Mutations in an antibody Fv modelled against an EthD domain-containing protein

Target, an EthD domain-containing protein from an uncultured Rubrobacteraceae bacterium: MTKAMFTLYRRTDMSGDQFRDYWQNTHALIAVKMPGLKKYVQNHALATEEGEPPIAGIAEVYFDSVETMQDALSSPEGEAAIADLQNFTDAEKTTTVVVDEVEVV

Starting Fv: VH: EVQLQESGAELVRPGTSVKMSCKAAGYDFTKDFMGWVKQRPGHGLEWIGDIRPSDGKTNYNEKFKGKATLTADTSSSTAYMQLSSLTSEDSALYYCARIVFYLWFAFAYWGQGTLVTVSA VL: DIVMTQSPASLSASVGETVTITCRASENLKDFVTWYQQKQGKSPQLLVYNYNKLAEGVPSRFSGSGSGTQFSLKINSLQPEDFGSYYCQHRRESSYTFGTGTKLEIK

Computed backbone of the complex, before any changes:
């Protein structure tokens, strides 16, 4: 499987709770419509005694191949998911990496 | 380092065809789409189409369907564009460009361009 | 078909000035706007992708912004190497449209 990871940062005009709620309850419904998406995982960063962490979360998307991932991101559904990021993330800071996942245990 | 080396300038007659090449180095040629772009003085840049070498998938600007044909040879890491039924409107500089999907499909690396001159 | 009109079509500016180049679309766009710089006699080079992300090696004096039908490229404290032509590009469903171009000349 081919996996991409998105490092997400909260918009400065949103609370941590507003970010988590939008991602889980609004954005997720958009993202899961991507064709060929096999698994979608949201990693919500835990708040600490120091407050909200700099990285608000990490999204993981799984596809059968790089080609399937490219085709999904080029679809209307994929474009809608990417465009929605600006509604709850500081899109300027978002980073993306495509990885080869190795499960050690 | 990523390098895209395009074939040399072409002087051709109207009504003929021309085939140009773009040889890729420094990355996995099969990984990303290779795009083709037309530039005429005073007309800016026009996307012609692109091809994914791994499976041969093509996308064409509707304006260039029937004009341009895109192919790729993975064994030589070379993309090709053929222009058919040439007219003076096809006189232009033609670029190949690597479309990098993790940069949101940006045209991140460009060849030096192939100049095509169509002259009677 | 989407038409991407850049303004101004050309401008003259001095080193150290701040300039803004605007790209307007005939339709409401999603965020897939990219900016390229083309110096005289050279191939285009990527500056900004996904409307506001700087490509590797691009100086922080460049920034992209916008939404909807209007996107902008801003160059703070213009340097001699910044003169040339600038093109926006929009991508939708594997189709690309380039803007009309902006020529930035030294005053």
């Amino acid at each position: 499987m081919t996996k991409a990871m998105f490092t997400l940062y909260r918009r400065t005009d949103m609370s941590g709770d507003q970010f988590r709620d939008y991602w889980q309850n609004t954005h997720a419904l958009i993202a899961v419509k991507m064709p060929g998406l096999k698994k979608y995982v949201q990693n919500h960063a835990l708040a600490t005694e120091e407050g909200e962490p700099p990285i608000a979360g990490i999204a993981e998307v799984y596809f059968d191949s790089v080609e399937t991932m490219q085709d999904a991101l080029s679809s209307p559904e994929g474009e809608a998911a990417i465009a929605d990021l600006q509604n709850f993330t500081d899109a300027e800071k978002t980073t993306t990496v495509v990885v080869d996942e190795v499960e050690v245990v | 380092e990523v390098q895209l080396q395009e074939s040399g300038a072409e002087l051709v007659r109207p009504g003929t065809s021309v085939k140009m090449s773009c040889k890729a180095a420094g990355y996995d040629f099969t990984k990303d789409f290779m795009g083709w772009v037309k530039q005429r003085p005073g007309h800016g840049l026009e996307w012609i189409g692109d091809i994914r070498p791994s499976d041969g998938k093509t996308n064409y600007n509707e304006k260039f369907k029937g004009k341009a044909t895109l192919t790729a040879d993975t064994s030589s890491s070379t993309a090709y564009m053929q222009l058919s039924s040439l007219t003076s409107e096809d006189s232009a500089l033609y670029y190949c460009a690597r479309i990098v999907f993790y940069l949101w499909f940006a045209f991140a690396y460009w060849g030096q361009g192939t100049l095509v001159t169509v002259s009677a | 078909d989407i038409v991407m009109t850049q303004s101004p079509a050309s401008l003259s500016a001095s080193v150290g000035e701040t300039v803004t180049i605007t790209c307007r679309a005939s339709e409401n766009l999603k965020d897939f706007v990219t900016w390229y710089q083309q110096k005289q006699g050279k191939s285009p080079q990527l500056l900004v992708y996904n409307y506001n992300k700087l490509a590797e090696g691009v100086p922080s004096r460049f920034s992209g912004s916008g939404s909807g039908t209007q996107f902008s490229l801003k160059i703070n404290s213009l340097q001699p190497e910044d003169f040339g032509s600038y093109y926006c590009q929009h991508r939708r469903e594997s189709s690309y449209t380039f803007g009309t171009g902006t020529k930035l000349e030294i005053k």

The site is a largely helical surface of the target, running from Val66 to Glu92, together with loop residue Thr94 and strand residues Phe6, Thr96 and Val98. It mixes acidic, polar and hydrophobic side chains. Numbering is sequential along each chain. Antibody residues are marked VH or VL, and unmarked residues belong to the target. All structures and binding outcomes here are computational predictions, not measurements. Each mutant is compared with the baseline, the best design up to that point.

Serine in place of VL Glu93, in CDR-L3, is computed to be neutral. The glutamate rests against Pro76 and hydrogen-bonds through its backbone to Glu79, despite their like charges. Serine keeps the hydrogen bond and gives up both the packing and the charge conflict, effects that may cancel. The baseline is unchanged.

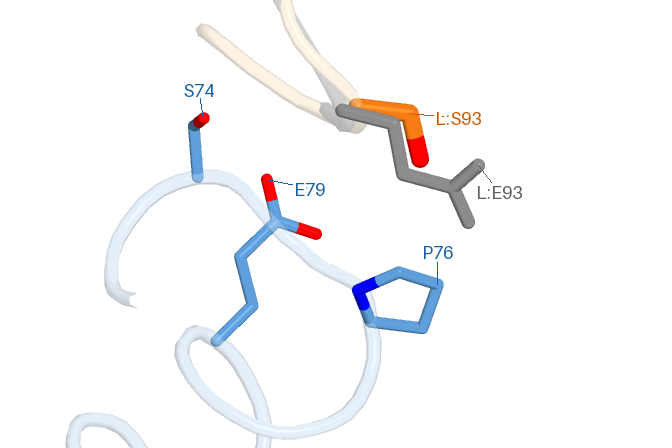
Serine in place of VL Glu93 near Ser74, Pro76 and Glu79, with the old side chain gray, the new one orange and target residues blue. In every panel, a dashed line is a polar contact in that particular model; the discussion ignores those that don't recur across predictions.

Asparagine in place of VH Phe33, in CDR-H1, is computed to be strongly unfavorable. The phenylalanine only grazes Gln70, yet the mutant cannot be placed reliably on the target. So light a contact does not explain the loss, and the ring may instead support the neighboring loops.

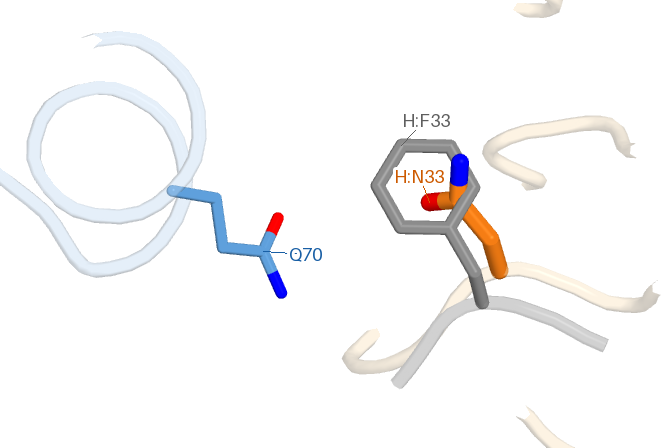
Asparagine in place of VH Phe33, with Gln70.

For isoleucine in place of VL Arg91, in CDR-L3, the computed effect is highly unfavorable. The arginine forms a hydrogen bond to Ser74 and a salt bridge with Glu79. A hydrocarbon side chain can make neither, which probably explains why no dependable complex emerges.

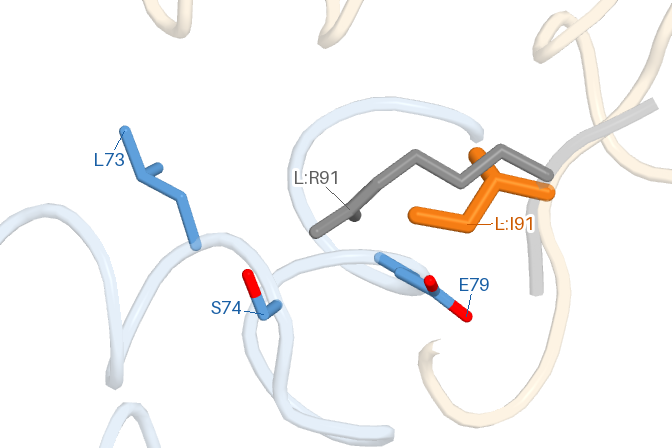
Isoleucine in place of VL Arg91, overlaid on the baseline pose, with Leu73, Ser74 and Glu79.

Asparagine in place of VL Arg92, the next residue along, is also computed to be very unfavorable. This arginine makes only marginal contact with Glu79, but without it the binding mode becomes uncertain. Direct contacts offer little explanation, although a positive charge near this acidic surface may help.

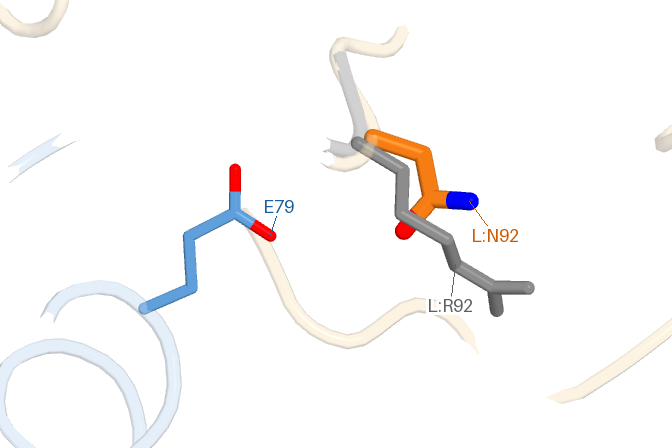
Asparagine in place of VL Arg92, with Glu79.

Proline in place of VL Arg92 is computed to be unfavorable, though less severely. It too merely brushes Glu79, and the differences lie elsewhere. VH Phe105 shifts from Gln70 to Ser74, VL Ser94 replaces VL Arg91 as hydrogen-bond partner of Ser74, and VL Lys53 loses its bond to the Thr94 backbone. Both substitutions remove a charge and could alter the loop's shape, so the arginine, which stays, may act indirectly.

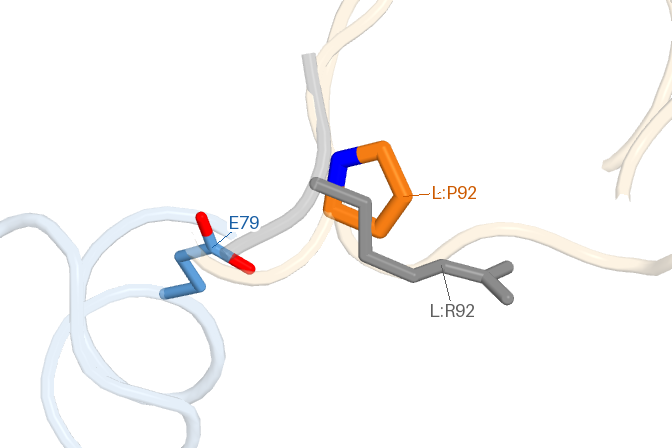
Proline in place of VL Arg92, with Glu79.

With arginine in place of VL Phe32, in CDR-L1, the computed result is strongly unfavorable. The ring lies against Glu79 and Ile82, whereas the mutant has no convincing docked arrangement. Although arginine could in principle pair with Glu79, the position seems to need a flat, largely nonpolar surface.

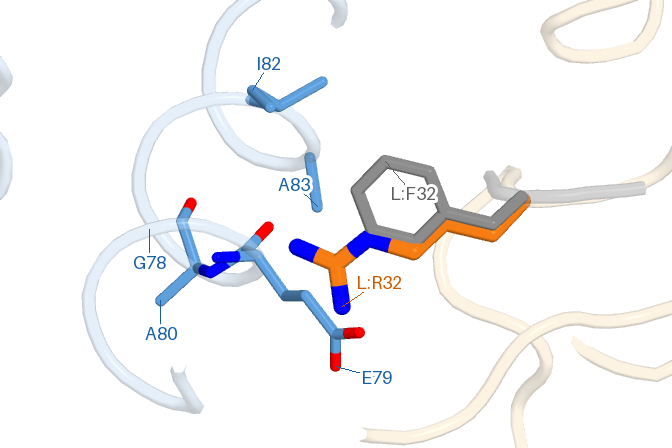
Arginine in place of VL Phe32, overlaid on the baseline pose, with the stretch from Gly78 to Ala83.

Isoleucine in place of VH Phe105, in CDR-H3, is computed to be highly unfavorable. The phenylalanine covers Gln70 and Leu73, and the mutant yields no trustworthy complex. Isoleucine is hydrophobic too, but its shorter, branched shape presumably cannot fill the same space.

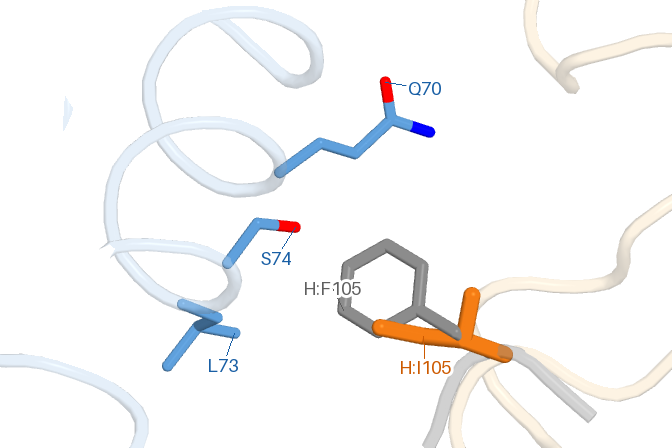
Isoleucine in place of VH Phe105, with Gln70, Leu73 and Ser74.

Methionine in place of VH Phe105 likewise has a very unfavorable computed effect. It is longer and more flexible than isoleucine, yet the placement of the Fv is again unresolved. Hydrophobicity alone therefore appears insufficient against Gln70 and Leu73, and the phenyl ring is retained.

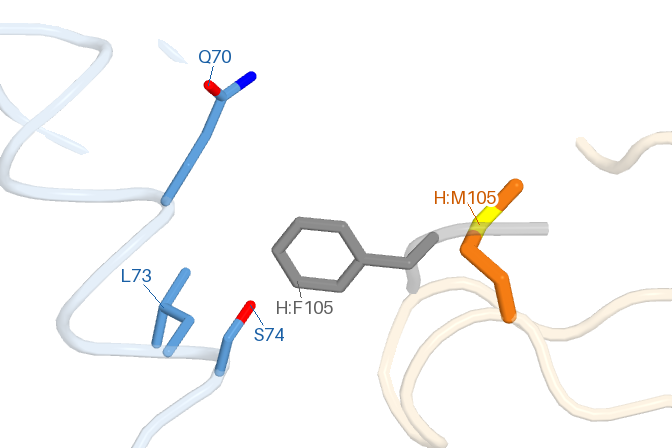
Methionine in place of VH Phe105, with Gln70, Leu73 and Ser74.

Valine in place of VL Lys53, in CDR-L2, makes essentially no computed difference. The lysine hydrogen-bonds to the backbone of Ala91, Glu92 and Thr94 and leans on Thr94, while valine simply sits against Glu92. The lost bonds may be worth little because water competes for such groups. The baseline keeps lysine.

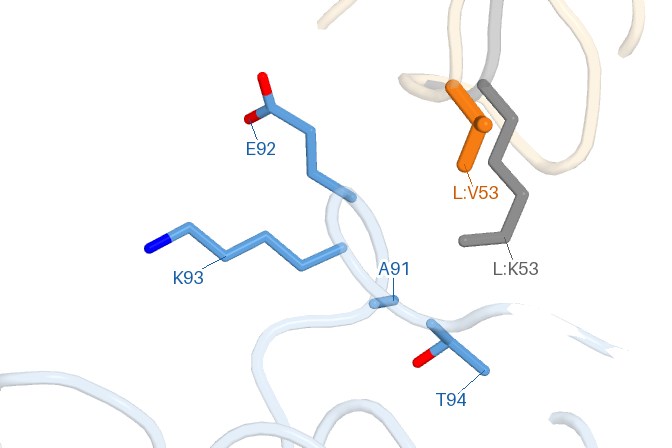
Valine in place of VL Lys53, with Ala91, Glu92, Lys93 and Thr94.

Lysine in place of VH Ser54, in CDR-H2, together with glycine in place of VL Arg91, is computed to be strongly unfavorable. In the baseline the serine hydrogen-bonds to Glu67 and the arginine engages Ser74 and Glu79. The mutant finds no reliable orientation. Removing the arginine could suffice, given the isoleucine result, but the lysine's own effect is unknown.

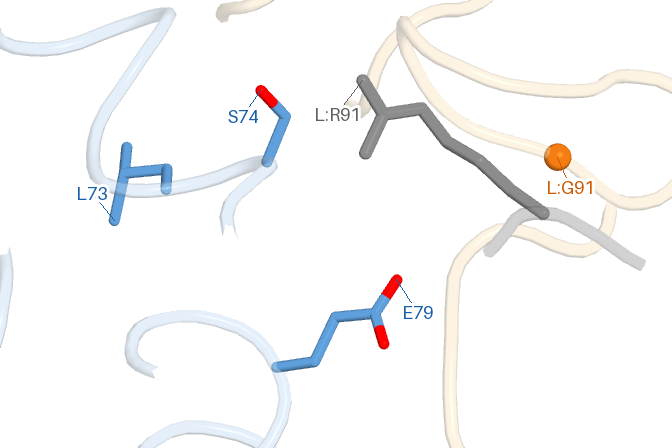
Glycine in place of VL Arg91, with Leu73, Ser74 and Glu79.

Phenylalanine in place of VL Asp31, in CDR-L1, is computed to be favorable. The aspartate hardly reaches Ile82, Ala83 and Gln86, whereas the ring settles against Gln86. Trading a poorly engaged negative charge for a broad nonpolar face plausibly suits this partly hydrophobic stretch of an acidic target. This mutant becomes the baseline.

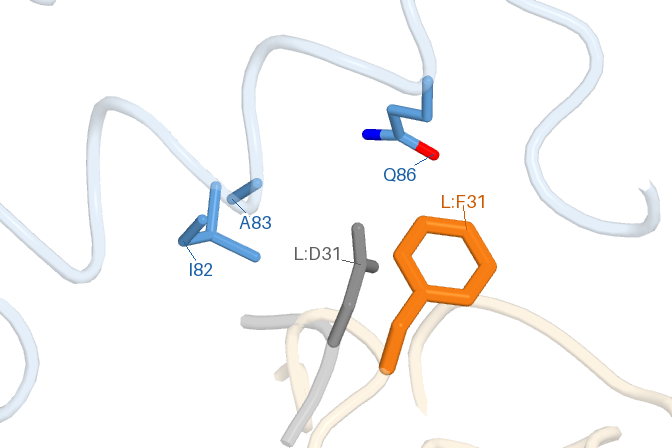
Phenylalanine in place of VL Asp31, with Ile82, Ala83 and Gln86.

Isoleucine in place of VL Lys30, combined with tyrosine in place of VL Phe32, also gives a favorable computed result. The lysine only skims Ala83, while isoleucine lies against Glu79. Tyrosine preserves the ring's contacts with Glu79 and Ile82 and adds a hydrogen bond to the Leu73 backbone. Elsewhere, VL Phe31 reaches Ala91 and VH Lys31 meets Glu67, but VH Lys57 trades its Asp71 salt bridge for simple packing, VH Phe101 leaves Val98 and VH Trp104 leaves Phe6. Either mutation could drive the gain, and both enter the baseline.

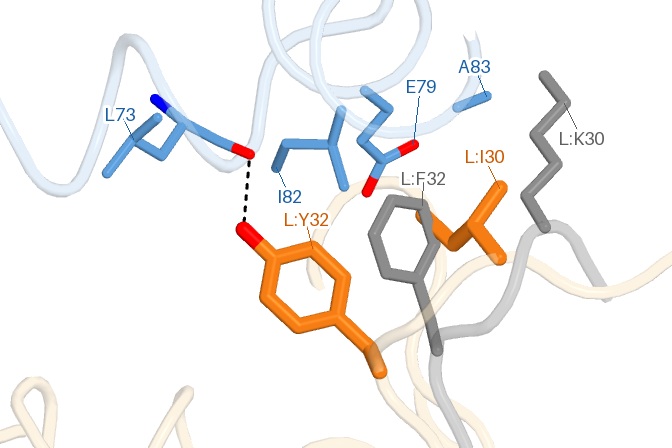
Isoleucine in place of VL Lys30 and tyrosine in place of VL Phe32, with Leu73, Glu79, Ile82 and Ala83.

Leucine in place of VL Ile30, with phenylalanine in place of VL Glu93, is computed to be unfavorable. Leucine touches Ala83 as well as Glu79. Phenylalanine removes the like-charge pairing, keeps the backbone bond and spreads over Ser75, Pro76 and Glu79. However, VL Tyr32 loses its bond to Leu73, which may outweigh the added packing. Neither mutation is kept.

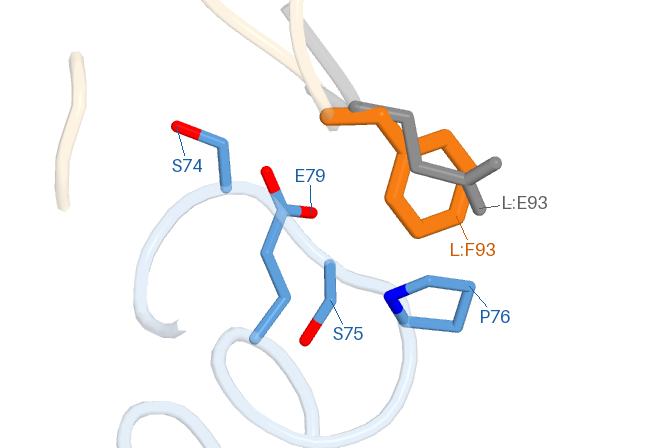
Phenylalanine in place of VL Glu93, with Ser74, Ser75, Pro76 and Glu79.

For threonine in place of VH Ser54 plus tyrosine in place of VH Phe105, the computed outcome is highly unfavorable. Threonine keeps the hydrogen bond to Glu67 and adds packing there. Tyrosine exchanges nonpolar contact with Gln70 for hydrogen bonds to its backbone and to Ser74. Meanwhile VH Lys31, VL Tyr32 and VL Glu93 lose their packing against Glu67, Glu79 and Pro76, respectively. Accommodating the hydroxyl may displace the Fv, though the two mutations are not separated.

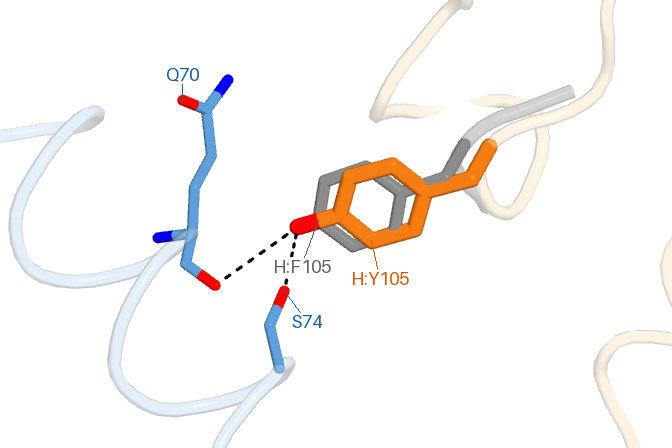
Tyrosine in place of VH Phe105, with Gln70 and Ser74.

Valine in place of VH Phe101, in CDR-H3, along with phenylalanine in place of VL Tyr32, is computed to be very unfavorable. The VH ring spans Val66, Met69, Gln70 and Leu73, and the tyrosine bonds to the Leu73 backbone. The mutant gives no credible complex. Earlier baselines tolerate VL Phe32, so the much smaller valine is the likelier cause, although this pair cannot establish that.

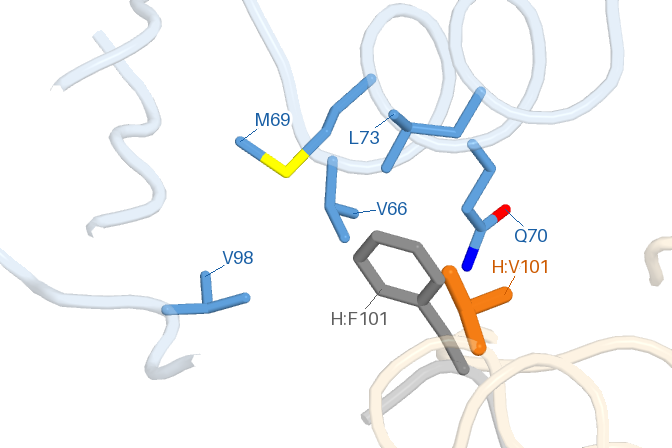
Valine in place of VH Phe101, overlaid on the baseline pose, with Val66, Met69, Gln70, Leu73 and Val98.

Phenylalanine in place of VL Tyr51, in CDR-L2, has a favorable computed effect. The tyrosine makes only glancing contact with Ala91 and Glu92, while phenylalanine fits against both. VH Lys57 also recovers its salt bridge with Asp71, and VH Trp104 contacts Phe6 and Thr96. Dropping a hydroxyl that has no hydrogen-bond partner on the target may allow a closer approach. The mutation joins the baseline.

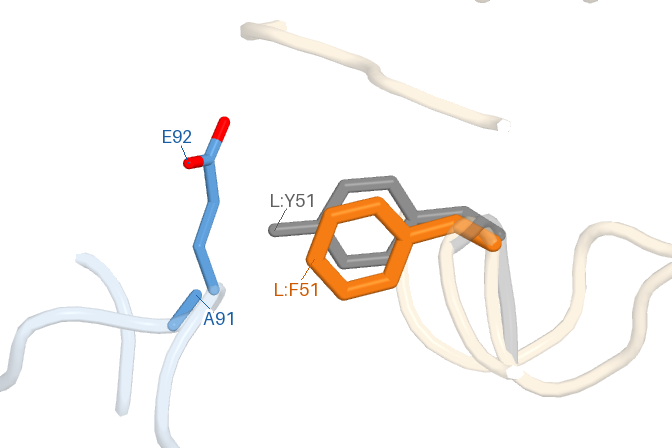
Phenylalanine in place of VL Tyr51, with Ala91 and Glu92.

Leucine in place of VH Ser54 and threonine in place of VH Lys57, both in CDR-H2, are together computed to be strongly unfavorable. Leucine touches Glu67 but cannot hydrogen-bond to it, and threonine, lacking the lysine's salt bridge with Asp71, makes no persistent contact. VH Arg52 loses its bond to the Glu67 backbone, VL Asn28 its bond to Gln86, and VH Trp104 its contact with Thr96. New packing by VL Ile30 against Glu79 and Ala83 apparently cannot offset the loss of polar partners for these acidic residues.

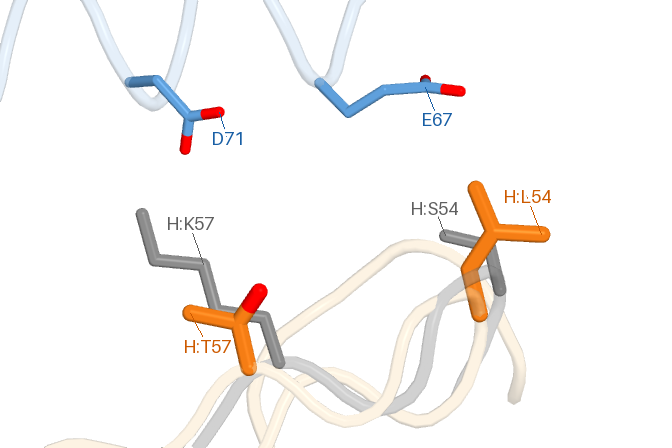
Leucine in place of VH Ser54 and threonine in place of VH Lys57, with Glu67 and Asp71.

Isoleucine in place of VH Phe101 is computed to be highly unfavorable. It still meets Met69, Gln70 and Leu73 but no longer reaches Val66, and VL Tyr32 loses its bond to Leu73. This is despite added contacts from VH Phe33 to Gln70, VH Phe105 to Leu73 and VL Arg91 to Glu79. As with valine, a smaller branched side chain seems unable to cover this patch.

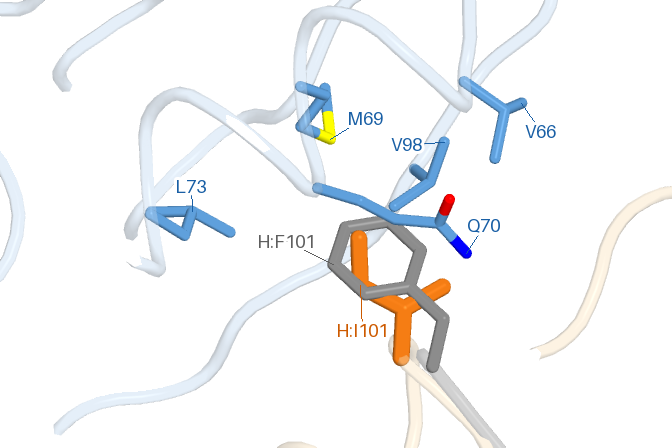
Isoleucine in place of VH Phe101, with Val66, Met69, Gln70, Leu73 and Val98.

The best design overall carries VL Ile30, VL Phe31, VL Tyr32 and VL Phe51, with VH unchanged. It is computed to be far more favorable than the starting Fv, and its interface is modelled with confidence.

Final Fv: VH: EVQLQESGAELVRPGTSVKMSCKAAGYDFTKDFMGWVKQRPGHGLEWIGDIRPSDGKTNYNEKFKGKATLTADTSSSTAYMQLSSLTSEDSALYYCARIVFYLWFAFAYWGQGTLVTVSA VL: DIVMTQSPASLSASVGETVTITCRASENLIFYVTWYQQKQGKSPQLLVYNFNKLAEGVPSRFSGSGSGTQFSLKINSLQPEDFGSYYCQHRRESSYTFGTGTKLEIK

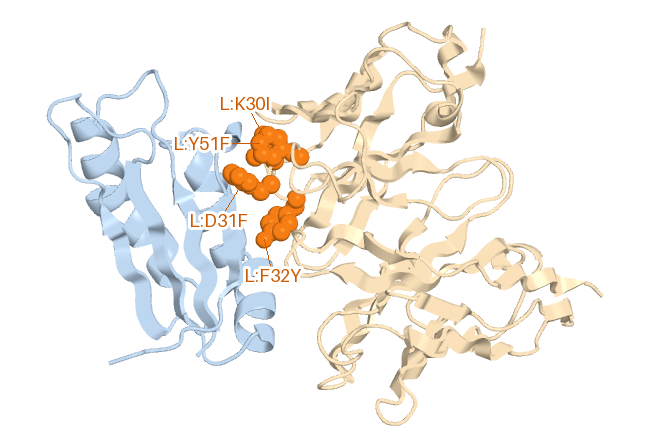
The final complex, with the target pale blue, the Fv pale orange and side chains that differ from the start as orange spheres.

The predictions favor an aromatic center on this target: VH Phe101 across Val66, Met69, Gln70 and Leu73, with VH Phe105 against Gln70 and VH Phe33 nearby. VH Trp104, never mutated, covers Phe6, Ile82 and Thr96. Around this center they favor hydrogen-bond donors and positive charges, with VH Arg52, VH Ser54 and VH Lys57 facing Glu67 and Asp71, and VL Arg91 and VL Arg92 near Ser74 and Glu79.

The predicted gains come from CDR-L1 and CDR-L2. VL Phe31 ends up against Ile82, Leu85 and Ala91, and VL Phe51 against Ala91 and Glu92, so both positions appear to want nonpolar rings. VL Ile30 and VL Tyr32, the latter bonded to the Leu73 backbone, are favored as a pair. VL Lys53 and VL Glu93 each tolerate a smaller, uncharged residue. The predictions argue against aliphatic replacements for the CDR-H3 phenylalanines, arginine in place of the ring at VL position 32, loss of either CDR-L3 arginine, and stripping CDR-H2 of its polar contacts.